Side-chain requirements of a nanobody directed at a cupin type-2 domain-containing protein

The target was a cupin type-2 domain-containing protein, or possibly one domain of it: MPPSTDNTAKAPACLRQPAREQQPARVPAQRQAPPSPQATTMAGGPLNFPLPWHDTEIAAMEFQQITLPPQASTGWHYHHGPLLVTVHQGTLRRRLADGTVTAHAAGTSFVEPPGPANIHTGDNPDSTTVIL

The starting binder was a nanobody (VHH) of 118 residues: EVQLVESGGGLVQPGGSLRLSCAASGYTISDYLMGWYRQAPGKGREFVAAIADSGVTNYADSVKGRFTISRDNSKNTVYLQMNSLRAEDTAVYYCAALGPFPDTKDYWGQGTQVTVSS

Here is the predicted structure of the unmutated complex.
Amino acid sequence: MPPSTDNTAKAPACLRQPAREQQPARVPAQRQAPPSPQATTMAGGPLNFPLPWHDTEIAAMEFQQITLPPQASTGWHYHHGPLLVTVHQGTLRRRLADGTVTAHAAGTSFVEPPGPANIHTGDNPDSTTVIL
Amino acid sequence: EVQLVESGGGLVQPGGSLRLSCAASGYTISDYLMGWYRQAPGKGREFVAAIADSGVTNYADSVKGRFTISRDNSKNTVYLQMNSLRAEDTAVYYCAALGPFPDTKDYWGQGTQVTVSS
């Protein structure tokens, strides 16, 4: 098993490039997939006691920095826990399932509620990189 | 070019049921959020239900428990099963495909009339 000459660890998953190497499955269809958000976990862990949150509790926290280059989008998704978001740079556009579109400028904060009833996107249609 | 064609609307008595269909043609809409929206006379458009590519669904509170959205990817079609219909459900129902990225276009059908009247 040769040490990948290059990339190494995971041998090209595609990696046995048999006939379906390009993962027709979730193949990134349209020519150039749009840029993806980049997330970096900064810190996190269990709380030393739970914080009340509506009719449940928050038992752990994670701080992430998320960078959305121009045209990046999270796609339609939801979260299992609430997200408290502050926009550091740029303007984040969000879309909700009901068609609502909101813009969140740098310096503002908001909450994304959890649960599958809260399907949404976050994206950056502008030329300035968005940092959350 | 994606085209959405709604069907299945009609006149029904309160308590009755209807099933709306939305057939998509053109491109595969696998990344899109598919949804149903309605507009009653004199009112703005109201969200009814949506289904993501993952199968996750979302409903307006006014229809929860009565309406069910589903999709059949082999037929590129989305359905809205409407049960226990009420007069307040009377509206033109529109199917929509909402794109996941800033540069993707949203698509709307021309609507199908649902009338609930005794």
């Amino acid at each position: 098993m040769p040490p990948s000459t290059d990339n190494t660890a995971k041998a090209p998953a595609c990696l046995r490039q048999p006939a379906r190497e390009q993962q027709p499955a979730r193949v990134p269809a349209q020519r150039q997939a749009p840029p993806s958000p980049q997330a970096t976990t900064m810190a996190g862990g269990p709380l030393n006691f739970p914080l009340p949150w509506h009719d449940t509790e928050i038992a752990a926290m994670e701080f992430q920095q998320i960078t959305l280059p121009p045209q990046a989008s999270t796609g339609w998704h939801y979260h299992h826990g609430p997200l408290l978001v502050t926009v550091h740079q740029g303007t984040l556009r969000r879309r909700l399932a009901d068609g609502t579109v909101t813009a969140h400028a740098a310096g503002t904060s908001f909450v994304e509620p959890p649960g599958p009833a809260n399907i949404h996107t976050g994206d950056n249609p502008d030329s300035t990189t968005v940092i959350l | 070019e994606v085209q959405l064609v709604e069907s299945g609307g009609g006149l029904v008595q309160p308590g009755g049921s209807l099933r709306l269909s939305c057939a998509a043609s053109g491109y595969t809409i696998s990344d899109y959020l598919m949804g149903w929206y309605r507009q009653a006379p004199g009112k703005g458009r109201e969200f009814v239900a949506a289904i993501a590519d993952s199968g996750v669904t979302n409903y307006a509170d006014s229809v929860k428990g009565r309406f069910t959205i589903s999709r059949d990817n082999s037929k590129n079609t989305v359905y809205l099963q409407m049960n226990s219909l009420r007069a307040e459900d009377t509206a033109v129902y529109y199917c929509a495909a909402l794109g996941p990225f800033p540069d993707t276009k949203d698509y709307w059908g021309q609507g199908t009339q649902v009338t609930v009247s005794s």

The site consisted mainly of target loops, around W76, A97 and I119, together with strand residues such as R95 and D123. The binder's CDR3 backbone hydrogen-bonded to target S73, W76 and R95, its CDR2 lay against target Y78, P116, A117 and I119, and its framework residues Y37 and F47 met target A97 and D98. Numbering is sequential along each chain and follows no antibody scheme. Nothing was measured experimentally; all structures and effects on binding are computational predictions. Each design was made from the best one so far, the incumbent, and compared with it.

1. G99R + P100I + D103E altered CDR3, where the G99 backbone bonded to target W76 and R95, the P100 backbone bonded to target S73, and D103 grazed target Q71. Predicted binding was much weaker, and the starting design remained the incumbent. No reliable pose emerged, possibly because larger side chains at 99 and 100 disturbed the close approach of the backbone.

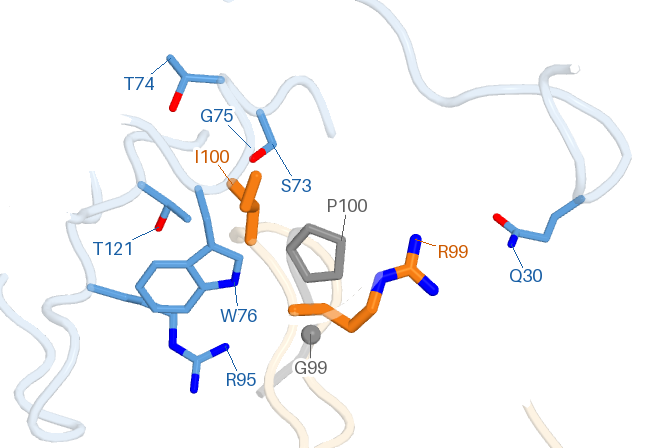
P100I and G99R are laid onto the earlier pose near target S73, W76 and R95, with old side chains gray, new ones orange and target residues blue. These views use one predicted model apiece and draw its polar contacts as dashes; the text counts only contacts that most of the models share.

2. Y32P + N58F + D103R replaced an asparagine hydrogen-bonded to the backbone of target A117, along with residues that brushed target W76 (Y32) and Q71 (D103). The combination was computed to be highly unfavorable and was discarded. The binder could not be placed with confidence; proline may have distorted CDR1, or phenylalanine may have crowded the target loop.

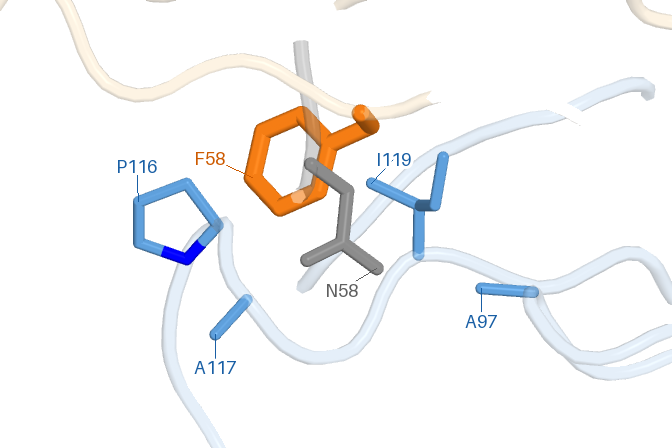
N58F is shown beside target P116, A117 and I119.

3. In S30T + N58G + F101T, S30 had no stable partner, N58 bonded to target A117, and F101 rested on target P34 and S73. This design was expected to be a stronger binder and became the incumbent. In a shifted pose, T30 stayed free, G58 skimmed target P116 and I119, and T101 met target D123. Binder P100 gained a backbone hydrogen bond to target T121, and P102 traded target Q71 for R93 and V101. The reseated CDR3 plausibly outweighed lost CDR2 contacts, including those of V56 with target P116 and I119.

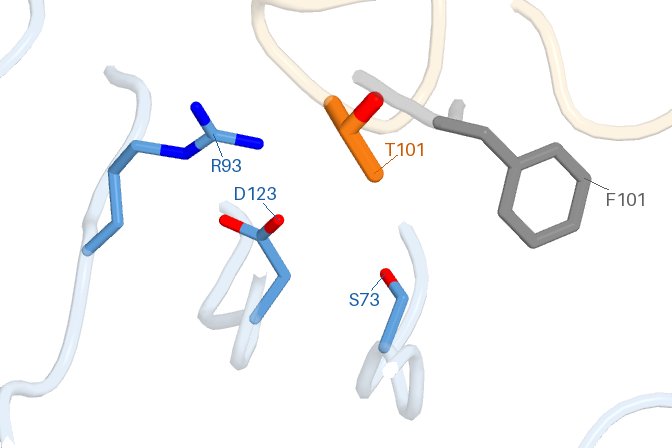
F101T is shown near target S73, R93 and D123, with the old binder laid onto the new pose.

4. L33W + G58I enlarged a leucine nestled against target W76, A97 and I119, and a glycine just reaching target P116 and I119. The pair was predicted to weaken binding greatly and was not kept. No dependable pose resulted, perhaps because tryptophan exceeded the space that leucine had filled.

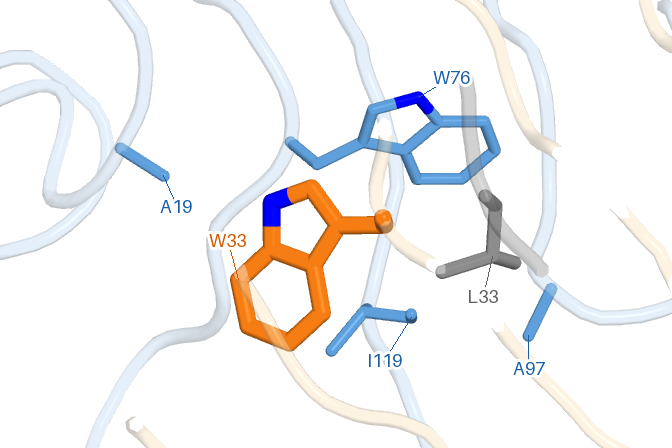
L33W is shown among target W76, A97 and I119.

5. D31T + L33M + D103Y changed the same leucine, together with D31, at the edge of target W76, and D103, now salt-bridged to target R93. Predicted binding was weaker, so the incumbent stood. T31 had no lasting contact, M33 kept target W76 and I119 but lost A97, and Y103 lay against target P125. Both the salt bridge and the packing of binder P102 against target R93 disappeared, which may have contributed.

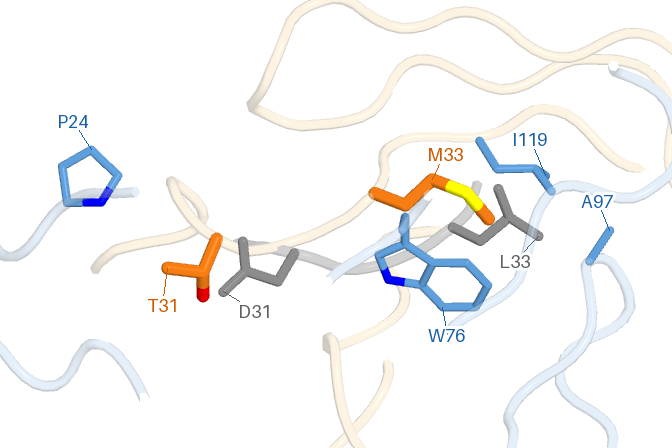
L33M and D31T are shown with target P24, W76, A97 and I119.

6. A50F + V56W + D103W put aromatic rings where A50 grazed target I119, V56 leaned on target Y78, and D103 paired with target R93. The set was computed to be strongly unfavorable and was dropped. Excess bulk was a possible cause, but without a credible pose no single ring could be blamed.

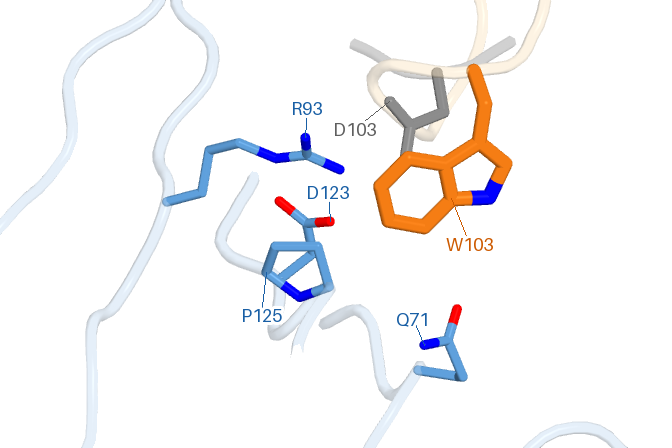
D103W is laid onto the earlier pose near target Q71, R93, D123 and P125.

7. V56I + P102V involved the binder's contacts with target Y78 (V56) and with target R93 and V101 (P102). These substitutions were predicted to strengthen binding and were carried forward. The pose shifted, and I56 reached target H77, Y78 and I119. V102 added packing against target R95, D123 and P125 and a backbone hydrogen bond to D123, perhaps because valine has the amide hydrogen that proline lacks. The gains apparently offset the loss of the P100 bond to target T121 and the D103 salt bridge.

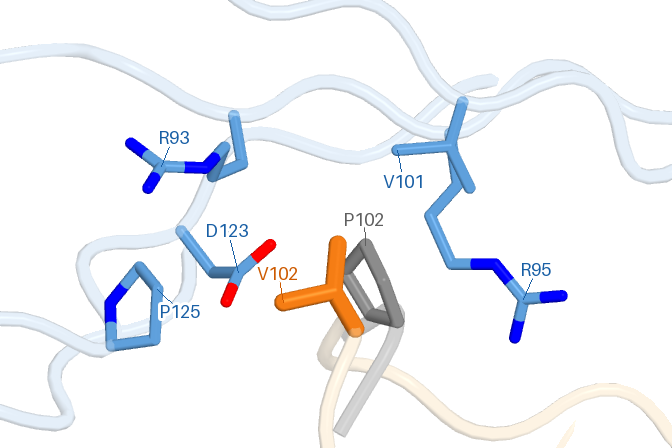
P102V is shown with target R93, R95, V101, D123 and P125, the old binder laid onto the new pose.

8. P100T + V102I replaced a proline that touched target P34 and bonded to S73, and lengthened the valine lying among target R93, R95, V101, D123 and P125. The design was expected to be a far weaker binder and was set aside. T100 instead touched target W76 and bonded to T121, while I102 kept only target P125 and the D123 bond. Isoleucine may have fitted poorly against the strands, although losing proline could also have rearranged the loop.

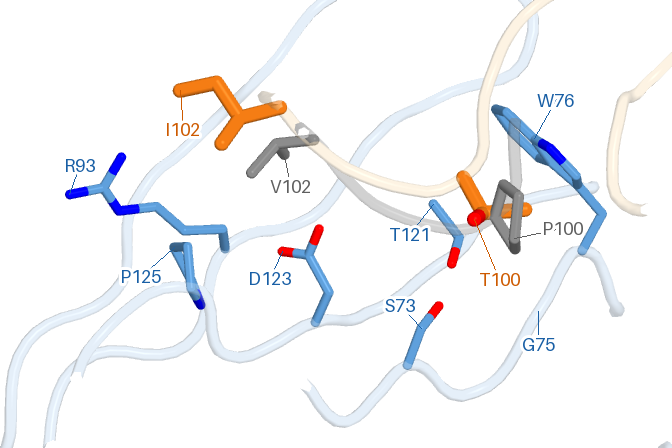
P100T and V102I are shown with target S73, W76, T121, D123 and P125.

9. In A52L + T57A + G99S + D103V, the G99 backbone bonded to target W76 and R95, while the others lightly touched target W76 (A52), P116 and I119 (T57), or Q71 and P125 (D103). The combination was computed to be favorable and became the incumbent. L52 packed against target W76 and I119, S99 preserved the backbone bonds, and A57 and V103 stayed peripheral. Better coverage of the hydrophobic patch was a likely contributor, even though binder I56 lost target H77 and I119.

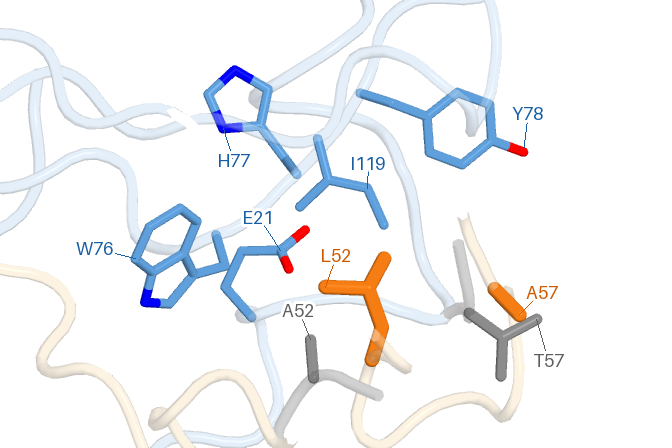
A52L and T57A are shown near target W76, H77, Y78 and I119.

10. T30E + Y32I + P100A affected T30, now against target R26, Y32, on the fringe of target R31 and W76, and P100, bonded to target S73. Predicted binding was weaker, and none was retained. E30 lost contact, I32 grazed target W76, and A100 moved to target G75, W76 and T121. Binder S99 lost its bond to target W76, and binder D31 a salt bridge with target R31, suggesting that both loops were less well seated.

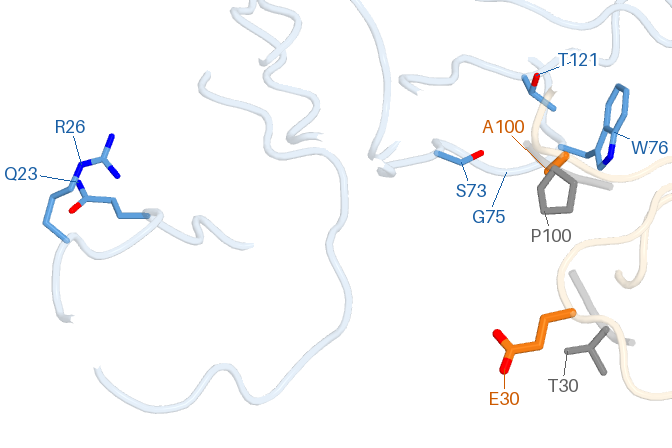
P100A and T30E are shown with target R26, S73, G75, W76 and T121.

11. T30R + L52R + P100S + V103P changed residues that met target R26 (T30), W76 and I119 (L52), S73 (P100) and, marginally, P125 (V103). Together they were predicted to weaken binding severely, leaving the incumbent in place. The pose was uncertain. Arginine would plausibly suit neither the hydrophobic patch nor the neighborhood of another arginine.

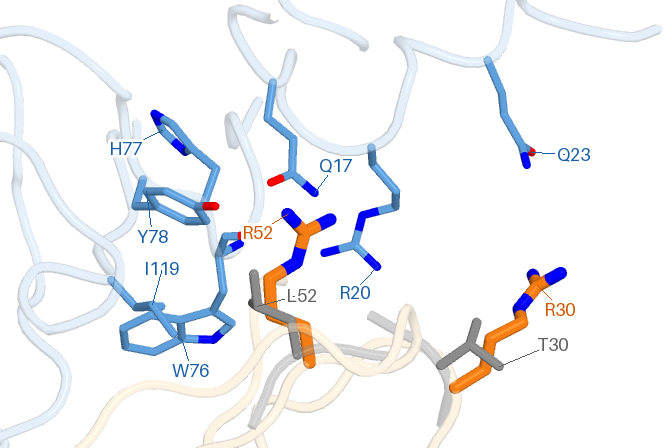
L52R and T30R are shown with target R20, Q23, W76 and I119.

12. In D53N + G58E + T104G, only G58 had any regular contact, skimming target P116, A117 and I119. Predicted binding was stronger, and all three substitutions were adopted. N53 and G104 remained free, whereas E58 packed against target A117 and I119 and hydrogen-bonded to the I119 backbone. Glutamate seemed long enough to lie along this loop while accepting a hydrogen bond. Binder P100 also regained its bond to target T121, and T101 its contact with target D123.

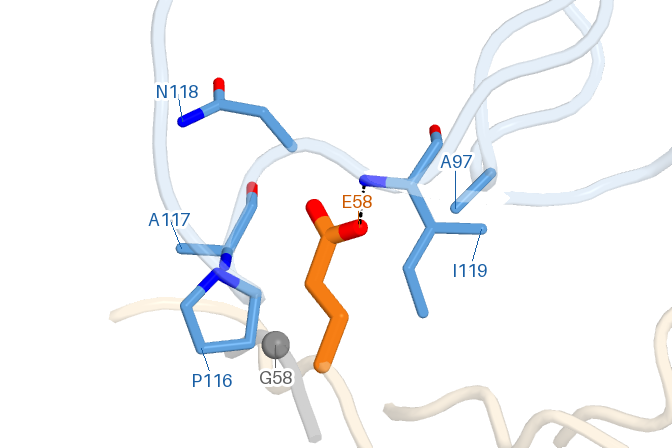
G58E is shown beside target P116, A117, N118 and I119.

13. T28A + L52E + S99D altered T28, which brushed target P28, and placed acids where L52 covered target W76 and I119 and S99 bonded to target W76 and R95. The design was computed to be very unfavorable and was rejected. It adopted a different pose, with A28 and E52 disengaged and D99 scarcely reaching target H77 and Y78. The cost of burying charge near target W76 probably disfavored the earlier arrangement.

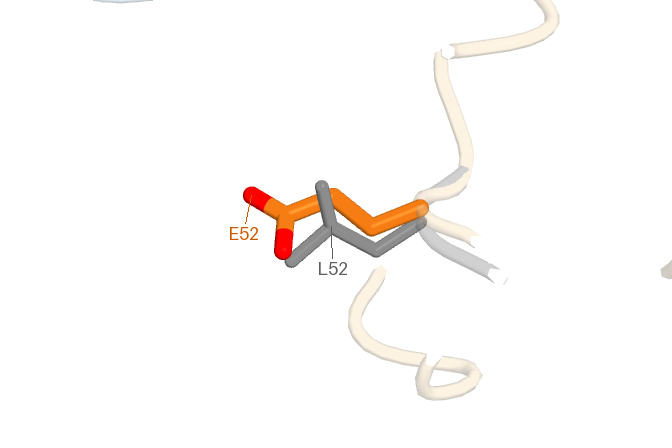
L52E is shown with the old binder laid onto the new pose and no target residue near enough to draw.

14. S54Y + E58S + L98Y changed the unengaged S54, the glutamate on target A117 and I119, and a leucine that packed against and bonded to target W76. A weaker binder was expected, and the incumbent was kept. In a shifted pose, Y54 grazed target H77 and Y78, Y98 preserved the W76 contacts, and S58 retained only target A117. Serine was probably too short to bond to target I119, though the D31 salt bridge and the P100 bond to target T121 were also lost.

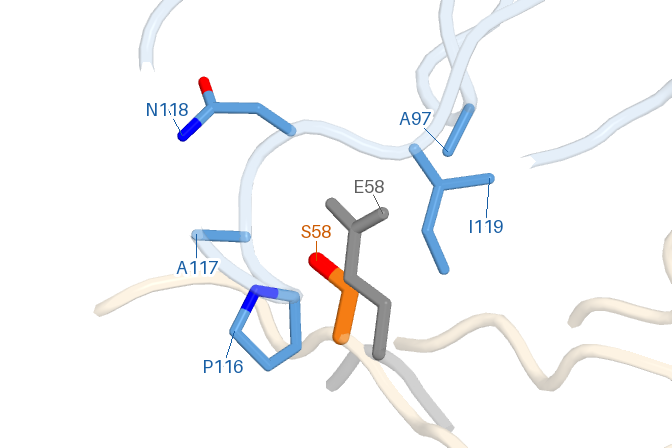
E58S is shown beside target P116, A117 and I119.

15. E58D + P100L + V102I replaced residues hydrogen-bonded to target I119 (E58), S73 and T121 (P100), and D123 (V102). Predicted binding was far weaker, and the design was abandoned. With no trustworthy pose, contacts could not explain the result, though a shorter acid and a bulkier CDR3 might each have fitted poorly.

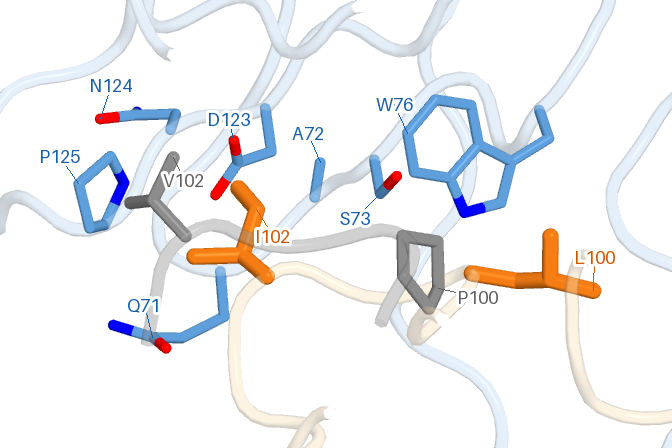
V102I and P100L are laid onto the earlier pose near target S73, W76, D123 and P125.

16. D31E + D106K changed the binder's salt-bridge partners for target R31 and R95, respectively. The pair was computed to be highly unfavorable and was not adopted. The pose shifted and neither bridge survived: E31 only brushed target W76, and K106 had no stable partner. Repulsion between lysine and target R95 was a likely factor, although its effect was not isolated.

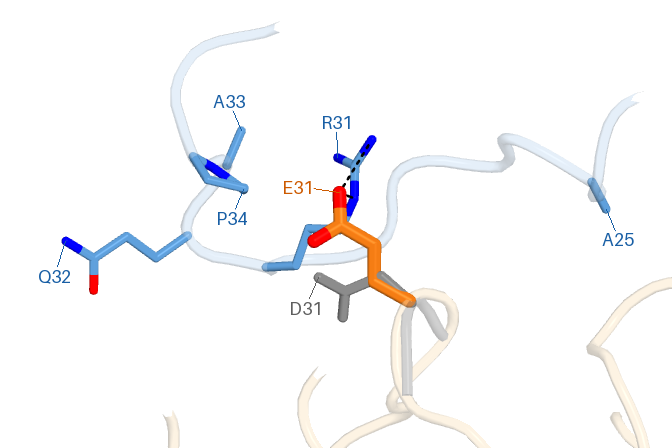
D31E is shown near target R31, Q32, A33 and P34.

17. Y32R + V102I + D106E involved Y32, in slight contact with target R31 and W76, V102, seated between target R93 and P125, and D106, paired with target R95. The design was expected to be a much weaker binder, and the incumbent stayed. No convincing pose was obtained. Longer side chains may have misfitted at 102 and 106, or binder R32 may have been repelled by target R31.

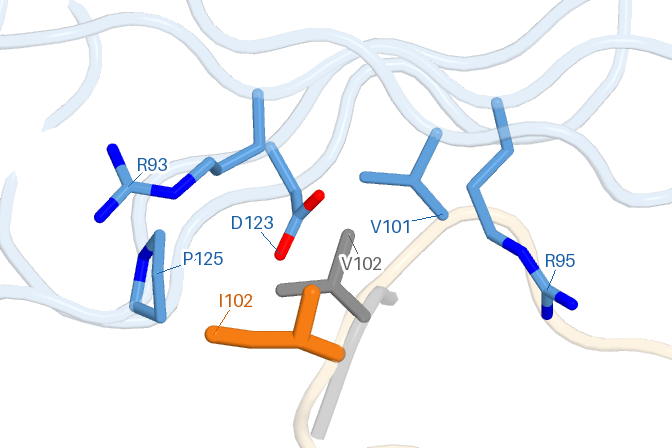
V102I is laid onto the earlier pose among target R93, R95, V101, D123 and P125.

18. T28E + D31S + E58I + S99P replaced residues that grazed target P28 (T28), paired with target R31 (D31), and bonded to target I119 (E58) or W76 and R95 (S99). The set was predicted to weaken binding greatly and was discarded. E28 was disengaged, S31 lost the salt bridge, I58 kept the packing without the hydrogen bond, and P99 bonded only to target W76. Packing alone apparently could not replace these polar contacts.

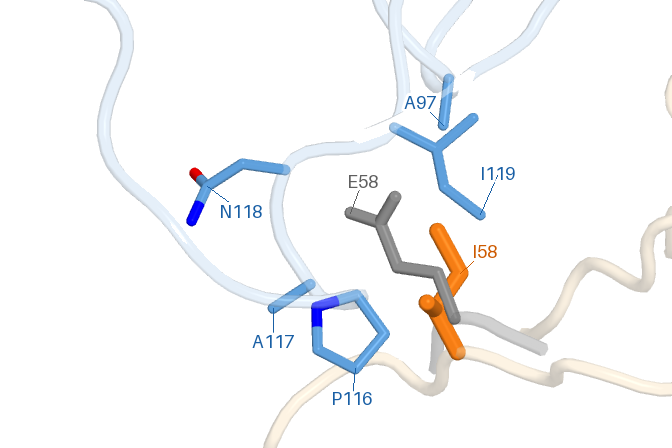
E58I is shown beside target A117, N118 and I119.

Design 12 was the best overall, with predicted binding far stronger than at the start. It carried S30T + A52L + D53N + V56I + T57A + N58E + G99S + F101T + P102V + D103V + T104G.

Its sequence was: EVQLVESGGGLVQPGGSLRLSCAASGYTITDYLMGWYRQAPGKGREFVAAILNSGIAEYADSVKGRFTISRDNSKNTVYLQMNSLRAEDTAVYYCAALSPTVVGKDYWGQGTQVTVSS

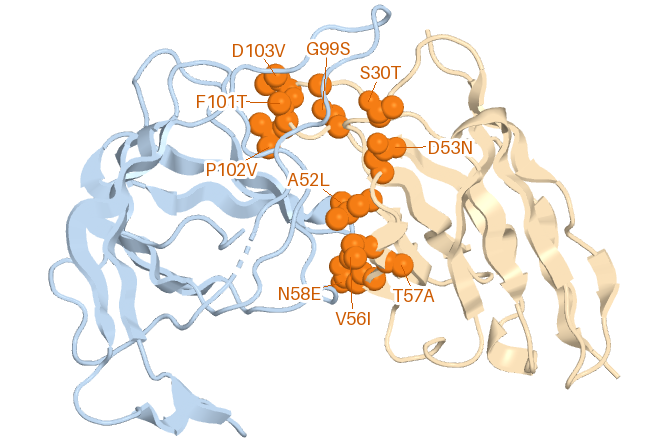
The final complex is shown with the target pale blue, the binder pale orange and side chains that differ from the start as orange spheres.

Because substitutions always came in groups, the preferences of individual positions remain inferences. The predictions favored a CDR3 whose backbone at L98, S99, P100 and V102 hydrogen-bonded to target W76, R95, S73, T121 and D123, with a small residue at 99, proline at 100, threonine at 101 and valine at 102. They also favored medium-sized aliphatic side chains, with binder L33 and L52 over target W76 and I119, and binder I56 against target Y78. Framework Y37 and F47, never varied, covered target A97 and D98.

Acids were favored where they had a polar partner: binder D31 with target R31, D106 with target R95, and E58 with the backbone of target I119. The predictions argued against charge at binder positions 52 and 99, proline at 99, larger residues at 33, isoleucine at 102, and the replacement of P100 or either salt-bridging aspartate.